Engineer: How does an antibody grip a surface where exposed aromatic rings sit among both acidic and basic side chains? That is the problem posed by this YugN-like family protein from Paenibacillus.

Target: MIIENSGLEGKTSDLAHLDESTHKLGFVRWQWEYYRATYDLKLEDRSNQAEYFLRINTRAIEGRLESPHAVLQIESVYIGRATFPHGMEYESPIPKPILNTATQRLQDLKALLD

Starting antibody Fv: VH: QVQLVQSGAEVKKPGSSVKVSCKASGGSLSNSIISWVRQAPGQGLEWMGWIFPILGKANYAQKFQGRVIITADESSNTAYMELNSLKSEDTAVYYCAKTLQKRSRSGGYIYLGALDIWGQGTMVTVSS VL: DIVLTQTPLSLPVSLGDQASISCRSSQSLVGEDGDSSLHWYLQKPGQSPKLLIYKASNRFSGVPDRFSGSGSGTDFTLKISRVEAEDLGVYFCSQAIEEPKFTFGAGTKLELK

Co-folded model of the target and the binder:
């Protein structure tokens, strides 16, 4: 599921500030090359023992993603369900409590970046 | 240093399935990206898909979508590739291979688009 | 999809020759970091592929300095300054510029005349 109205798409930040802000909110970063980073937040639905990931995709628009001053732009935000044994799918409905938590975390991130 | 050891050769009939294992040693599979690449006799390399266990992420080449399942068992440090509905053209050597990774100065890893460590390969023969 | 075209498909040599292998990409392989995400492998007879060069020009650990990679964008070259018997086999180029979604060239067989 793509989250189109997060207020984050197109936003920019330097690497140091984005890493700090996302880490404060519980996101984990992974990095493909020196020009693409993905920030993931795991969300658990204990009522049905399902796991969801809130993903923020970013790309460098200035510098290399090893410099704290490199500038990233947020390209997209989406949420998907973890599937057994491993994988992600984006077609399942997202439980309302999970979506509410995701939305609040995105609002909190937007506030840290504004 | 990570090493990848694969399961032994298999002979299968058309329409059946095969599951190849890839056990890692000398490092954790959890923070590795593992690809599966096959090579038909006398042919080139064909990427099938990958798994990244720590992110719960897998992706498949479009050609194999719906026929391949790539999984990992972190407790045994082993990745698996299952190919269903086998055909004679699936006769190949199947490799697992690890994406090159470097430590980031800020902690964690940077993943580069090269395959630095390869398993020994598993011959799968599909014959009627 | 990004297509990698290798030339020649077969390269007969004598030991001690200089060898040059080309890889052309259907799209630019330049990332936002300014580097080209093109990689080279050698597969010796009966063996798994082994990484030689990553990101166009970086020799992987343990690779002899007679191997060099060059090029950027769409046109790439692997050179062997003096071919040794252990260099015989099939050379593949590869790319995964957007994510770990790999494509490979068809290979160049380096073989004795």
């Amino acid at each position: 599921m793509i989250i189109e109205n997060s207020g984050l798409e197109g936003k920019t930040s330097d690497l140091a500030h984005l890493d700090e802000s996302t880490h404060k909110l519980g996101f984990v970063r992974w990095q493909w090359e020196y020009y693409r980073a993905t920030y993931d937040l795991k969300l658990e639905d204990r009522s049905n023992q399902a796991e969801y990931f809130l993903r923020i995709n970013t790309r460098a628009i200035e510098g290399r993603l090893e410099s704290p001053h490199a500038v990233l732009q947020i390209e997209s935000v989406y949420i998907g369900r973890a599937t057994f044994p491993h994988g992600m799918e984006y077609e399942s409905p997202i439980p309302k409590p999970i979506l509410n938590t995701a939305t609040q975390r995105l609002q909190d991130l937007k506030a840290l970046l504004d | 240093q990570v090493q990848l050891v694969q399961s032994g050769a298999e002979v299968k009939k058309p329409g059946s399935s095969v599951k190849v294992s890839c056990k890692a040693s000398g490092g954790s599979l959890s923070n590795s990206i593992i690809s599966w690449v096959r090579q038909a006799p006398g042919q080139g390399l064909e990427w099938m898909g990958w798994i990244f266990p720590i992110l719960g992420k897998a992706n498949y080449a479009q050609k194999f979508q719906g026929r391949v399942i790539i999984t990992a068992d972190e407790s045994s440090n082993t990745a698996y590739m299952e190919l269903n509905s086998l055909k004679s053209e699936d006769t190949a050597v199947y490799y697992c291979a690890k994406t090159l990774q470097k430590r980031s100065r800020s902690g964690g890893y940077i993943y580069l688009g090269a395959l630095d460590i390869w398993g020994q390969g598993t011959m799968v023969t599909v014959s009627s | 999809d990004i297509v990698l075209t290798q030339t020649p498909l077969s390269l007969p040599v004598s030991l001690g020759d200089q060898a040059s292998i080309s890889c052309r990409s259907s799209q630019s392989l330049v990332g936002e970091d300014g580097d080209s995400s093109l990689h080279w492998y050698l597969q010796k007879p009966g063996q798994s592929p082994k990484l030689l060069i990553y990101k166009a020009s970086n020799r992987f650990s343990g690779v002899p300095d007679r191997f060099s990679g060059s090029g950027s964008g769409t046109d790439f070259t692997l050179k062997i300054s003096r071919v040794e018997a252990e260099d015989l086999g099939v050379y593949f180029c590869s790319q995964a510029i957007e994510e770990p979604k790999f494509t490979f060239g068809a290979g160049t067989k380096l073989e004795l005349k």

Analyst: It has to cover the rings while accommodating the charges. Every structure and binding change here is a computational prediction, not a laboratory measurement. Numbering runs sequentially along each chain; antibody residues are marked heavy or light, and all others are the target's.

Engineer: What happens with heavy Gly56→Ser and light Glu98→Lys?

Analyst: The glycine shares a backbone hydrogen bond with Gly87; the glutamate bonds to Arg36 through its backbone and salt-bridges Arg59. Computed binding holds level, so the starting design remains the current lead. Serine rests against Phe53, while lysine only grazes Trp32 and Arg36. The lost bonds may be dispensable here, or offset by the new packing.

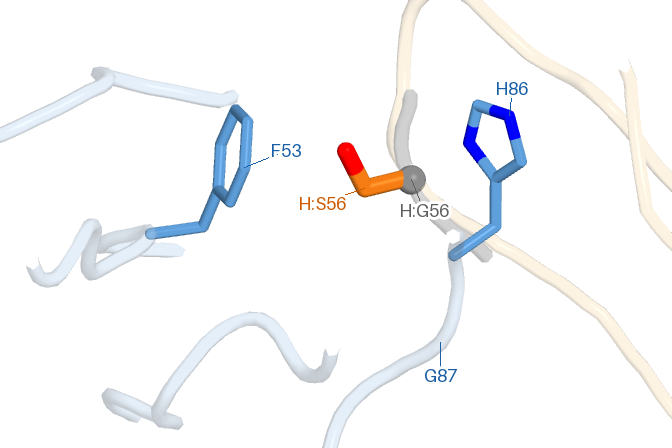
Heavy Gly56→Ser near target Phe53, His86 and Gly87, with the old residue gray, the new orange and the target blue. The close-ups each come from a single predicted structure, whose polar contacts are dashed; only those that persist from model to model count as bonds in the text.

Engineer: And heavy Ile33→Met with light Lys55→Arg?

Analyst: The isoleucine touches Trp32, and the lysine pairs with Glu33. This candidate roughly ties in silico and is not kept. Methionine reaches Trp30 as well. Arginine preserves the salt bridge and meets Tyr34, but approaches Arg64, so repulsion may cancel the added packing.

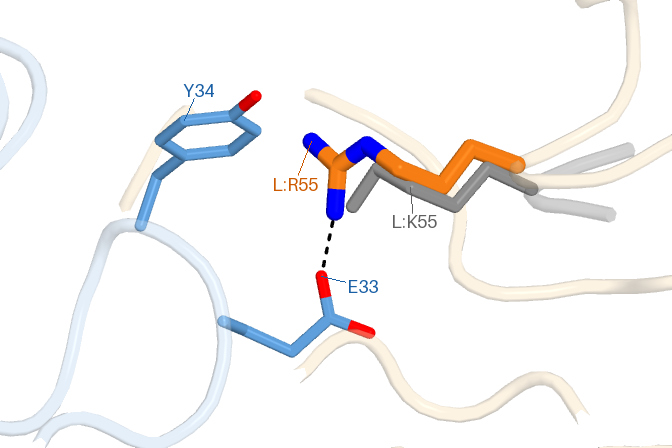
Light Lys55→Arg beside target Glu33 and Tyr34.

Engineer: What about heavy Leu55→Tyr with light Pro100→Leu?

Analyst: Heavy Leu55 lies against Trp30 and Asp40, and light Pro100 against Trp32. Computed binding goes down sharply, and no reliable pose emerges. Larger side chains may crowd the tryptophans, though neither mutation can be singled out.

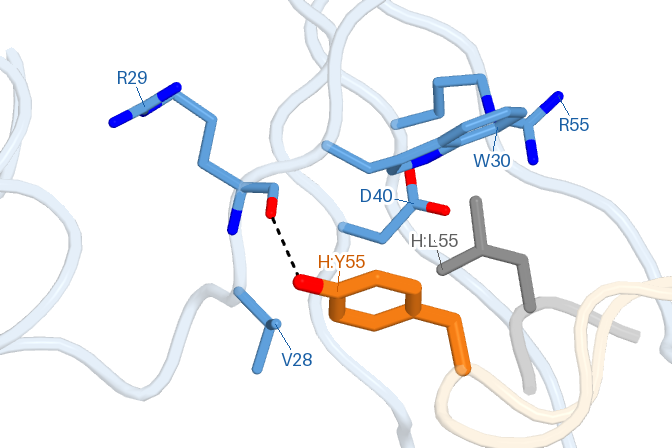
Heavy Leu55→Tyr near target Trp30, Asp40 and Arg55.

Engineer: Heavy Ile110→Asn with light Lys55→Tyr?

Analyst: The isoleucine, in CDR-H3, spans Gln31, Glu33 and Tyr34, while the lysine balances Glu33's charge. The pair badly underperforms in silico and cannot be placed with confidence. Giving up nonpolar packing and a salt bridge together is a plausible cause.

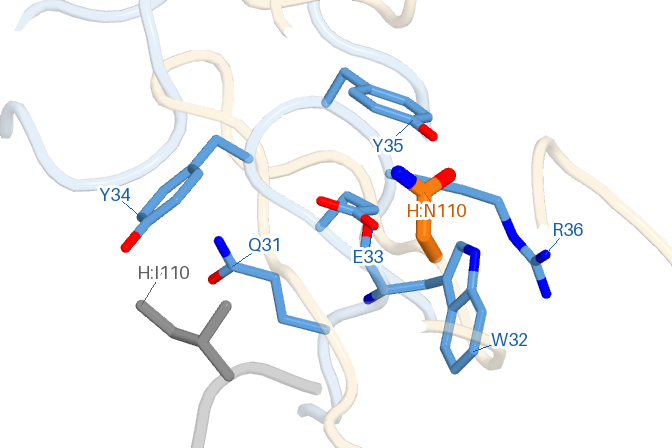
Heavy Ile110→Asn, overlaid on the lead's pose, near target Gln31, Glu33 and Tyr34.

Engineer: How do heavy Lys57→Pro and heavy Ser106→Ala fare?

Analyst: The lysine, in CDR-H2, sits near two other positive charges, Arg36 and Arg55. The serine hydrogen-bonds to Arg29. Computed binding goes up greatly, making this the current lead. Proline nestles against Phe53, Ala82 and Met88, and alanine touches Glu66. Heavy Ile33 and heavy Trp50 now reach Trp30, and heavy Ala58 gains a backbone bond with Met88, while bonds to His86 and Gly87 disappear. Trading repulsion for hydrophobic packing probably helps, but the alanine's share cannot be separated.

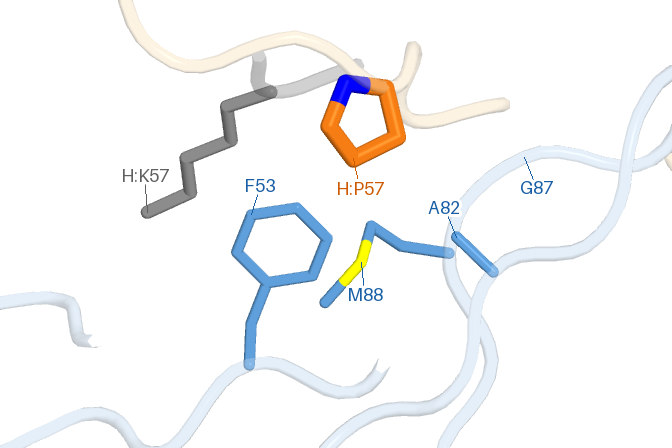
Heavy Lys57→Pro, with the designs superimposed, near target Phe53, Ala82 and Met88.

Engineer: From there, what about heavy Gly107→Glu and heavy Ile110→Pro?

Analyst: The glycine just brushes Arg29, and the isoleucine still covers Gln31, Glu33 and Tyr34. The candidate underperforms severely in silico, with no trustworthy pose. Removing a flexible glycine and adding a rigid proline could distort CDR-H3.

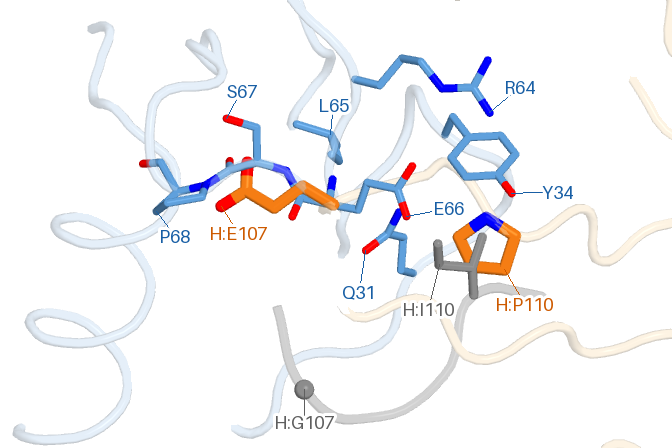
Heavy Gly107→Glu and Ile110→Pro, overlaid on the lead's pose, near target Gln31, Tyr34 and Glu66.

Engineer: Heavy Tyr111→Arg with light Pro100→Val?

Analyst: The tyrosine leans on Trp32 and pairs its backbone with those of Gln31 and Glu33. The proline now contacts both Trp30 and Trp32. Computed binding drops steeply, leaving the arrangement uncertain. A charged side chain may be a poor substitute for a ring beside Trp32, and valine may add to the cost.

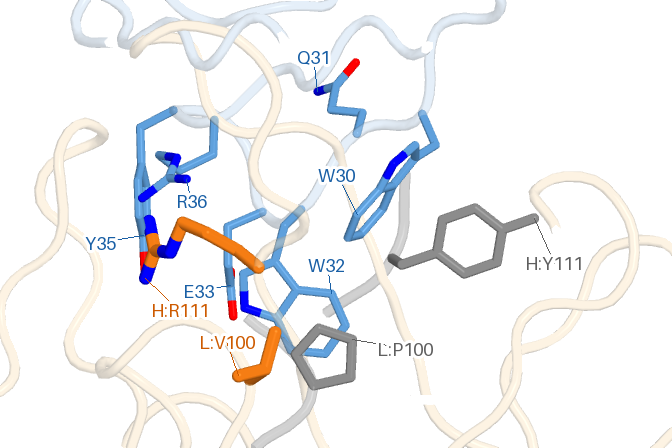
Heavy Tyr111→Arg and light Pro100→Val, overlaid on the lead's pose, near target Trp30, Gln31, Trp32 and Glu33.

Engineer: What do light Glu32→Arg and light Glu98→Ala do?

Analyst: Both glutamates salt-bridge Arg59; the first also touches Tyr35, and the second pairs with Arg36. Computed binding goes far down. Arginine keeps the Tyr35 contact and bonds to Ile61's backbone, while alanine hardly reaches the target. Since an earlier candidate tolerated losing light Glu98, the likely trouble is removing both acids, or putting a positive charge near Arg59.

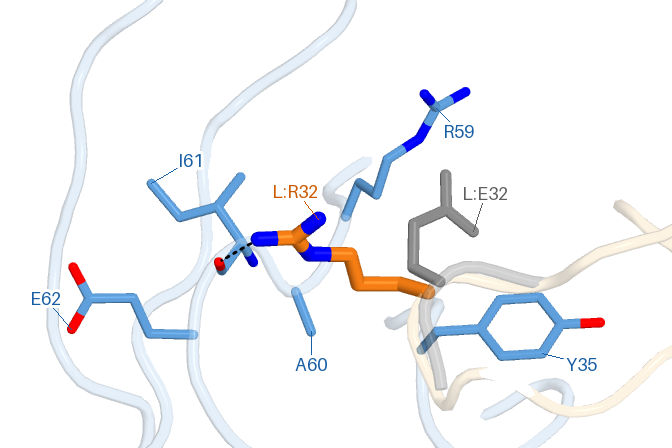
Light Glu32→Arg near target Tyr35, Arg59 and Ile61.

Engineer: And heavy Tyr111→His with heavy Leu112→Phe?

Analyst: The tyrosine holds the stretch from Gln31 to Glu33, and the leucine lies against Glu33 and Tyr34. This candidate outperforms in silico and becomes the current lead. Both new residues keep their predecessors' contacts. Elsewhere, heavy Tyr60 hydrogen-bonds to Pro85's backbone, and heavy Lys102 bonds to Tyr34 while nearing Arg64. The rings may seat the loop better, but their own contacts don't explain the gain.

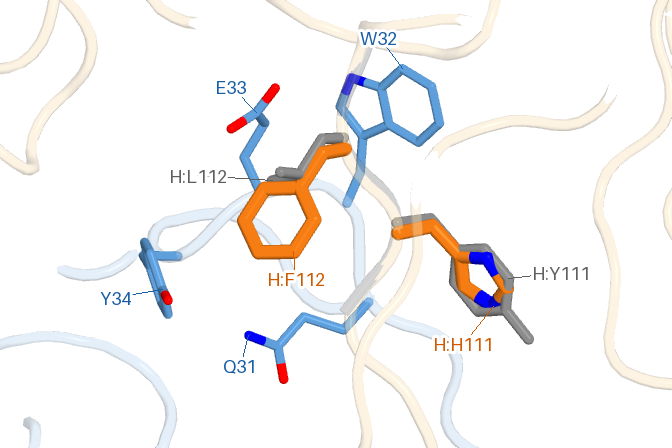
Heavy Tyr111→His and Leu112→Phe along target Gln31, Trp32, Glu33 and Tyr34.

Engineer: Heavy Ile54→Val with heavy Thr99→Val?

Analyst: The isoleucine has no consistent partner, and the threonine touches Trp32. Computed binding is essentially unchanged, so the lead stands. Each valine behaves like the residue it replaces, suggesting that the threonine's hydroxyl matters little.

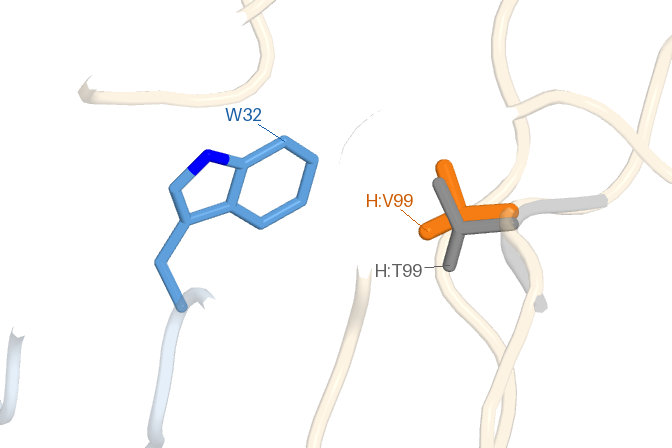
Heavy Thr99→Val beside target Trp32.

Engineer: How about heavy Ser104→Tyr and light Pro100→Arg?

Analyst: The serine skims Leu65 and Glu66; the proline sits against both tryptophans. In silico, the candidate underperforms by a wide margin. The pose shifts, tyrosine only brushes Arg29, and arginine lands near Arg55. Heavy Pro57 loses Ala82, and heavy Ile69 loses Pro85. Repulsion, added bulk or both may displace the antibody.

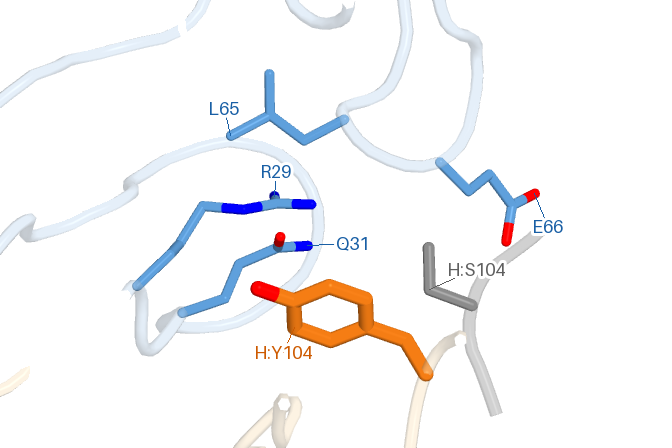
Heavy Ser104→Tyr with target Arg29, Leu65 and Glu66.

Engineer: Heavy Gly113→His with light Asp33→Glu?

Analyst: The glycine's backbone bonds to Glu33. The aspartate sits near that same acid and touches Tyr35. Computed binding falls heavily, with no dependable pose. Histidine may not fit, and the longer acid could worsen repulsion.

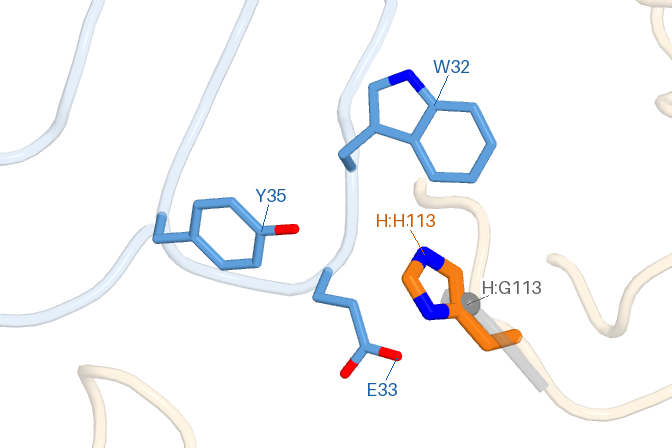
Heavy Gly113→His near target Trp32, Glu33 and Tyr35.

Engineer: What comes of light Glu32→Trp with light Pro100→Val?

Analyst: The glutamate touches Tyr35 and pairs with Arg59, while the proline covers Trp30 and Trp32. Computed binding goes down. The new tryptophan meets Tyr35, Ala60 and Ile61, but forfeits the salt bridge, a likely cost. Valine retains both of proline's contacts, hinting that heavy Tyr111→Arg was the bigger problem in its earlier pairing.

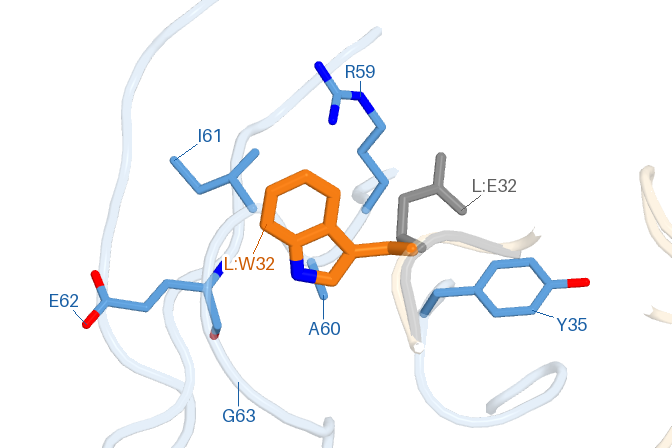
Light Glu32→Trp near target Tyr35, Arg59, Ala60 and Ile61.

Engineer: And heavy Arg105→Lys with light Lys55→Leu?

Analyst: Heavy Arg105 salt-bridges Glu66, as light Lys55 does Glu33. The candidate strongly underperforms in silico. Neither replacement holds a stable contact, heavy Ile33 loses Trp32, and heavy Lys102 loses Tyr34. Breaking both charge pairs probably explains it; even the still-positive lysine fails to stand in for arginine.

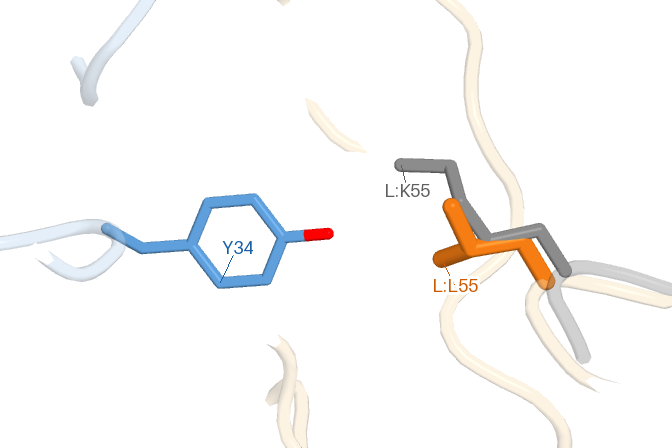
Light Lys55→Leu, with the designs superimposed, near target Tyr34.

Engineer: Which design comes out best overall?

Analyst: The one carrying heavy Lys57→Pro, Ser106→Ala, Tyr111→His and Leu112→Phe, with the light chain unchanged. Its computed binding is far above the start's, and its interface is confidently predicted.

Final design: VH: QVQLVQSGAEVKKPGSSVKVSCKASGGSLSNSIISWVRQAPGQGLEWMGWIFPILGPANYAQKFQGRVIITADESSNTAYMELNSLKSEDTAVYYCAKTLQKRSRAGGYIHFGALDIWGQGTMVTVSS VL: DIVLTQTPLSLPVSLGDQASISCRSSQSLVGEDGDSSLHWYLQKPGQSPKLLIYKASNRFSGVPDRFSGSGSGTDFTLKISRVEAEDLGVYFCSQAIEEPKFTFGAGTKLELK

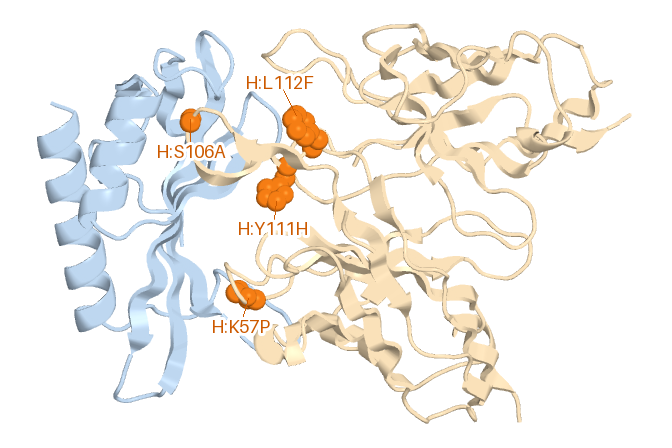
The final complex, with the target pale blue, the antibody pale orange and the mutated side chains as orange spheres.

Engineer: So what does this target want from a binder?

Analyst: The predictions favor compact nonpolar side chains around Trp30 and Trp32, as at heavy Ile33, heavy Leu55 and light Pro100, with heavy Pro57 against Phe53 and Met88. Along Gln31 to Tyr34, they favor hydrophobic heavy Ile110, rings at heavy 111 and 112, and backbone bonds from heavy His111 and heavy Gly113.

Around that core, they favor complementary charges: light Lys55, or arginine there, for Glu33; heavy Arg105 for Glu66; and light Glu32 for Arg59, supported by the apparently more replaceable light Glu98. They disfavor positive charge near Arg55, much extra bulk at heavy 55 or light 100, replacing the CDR-H3 glycines at heavy 107 and 113, and trading salt bridges for hydrophobic groups. Because the mutations come in pairs, each single-position preference remains an inference.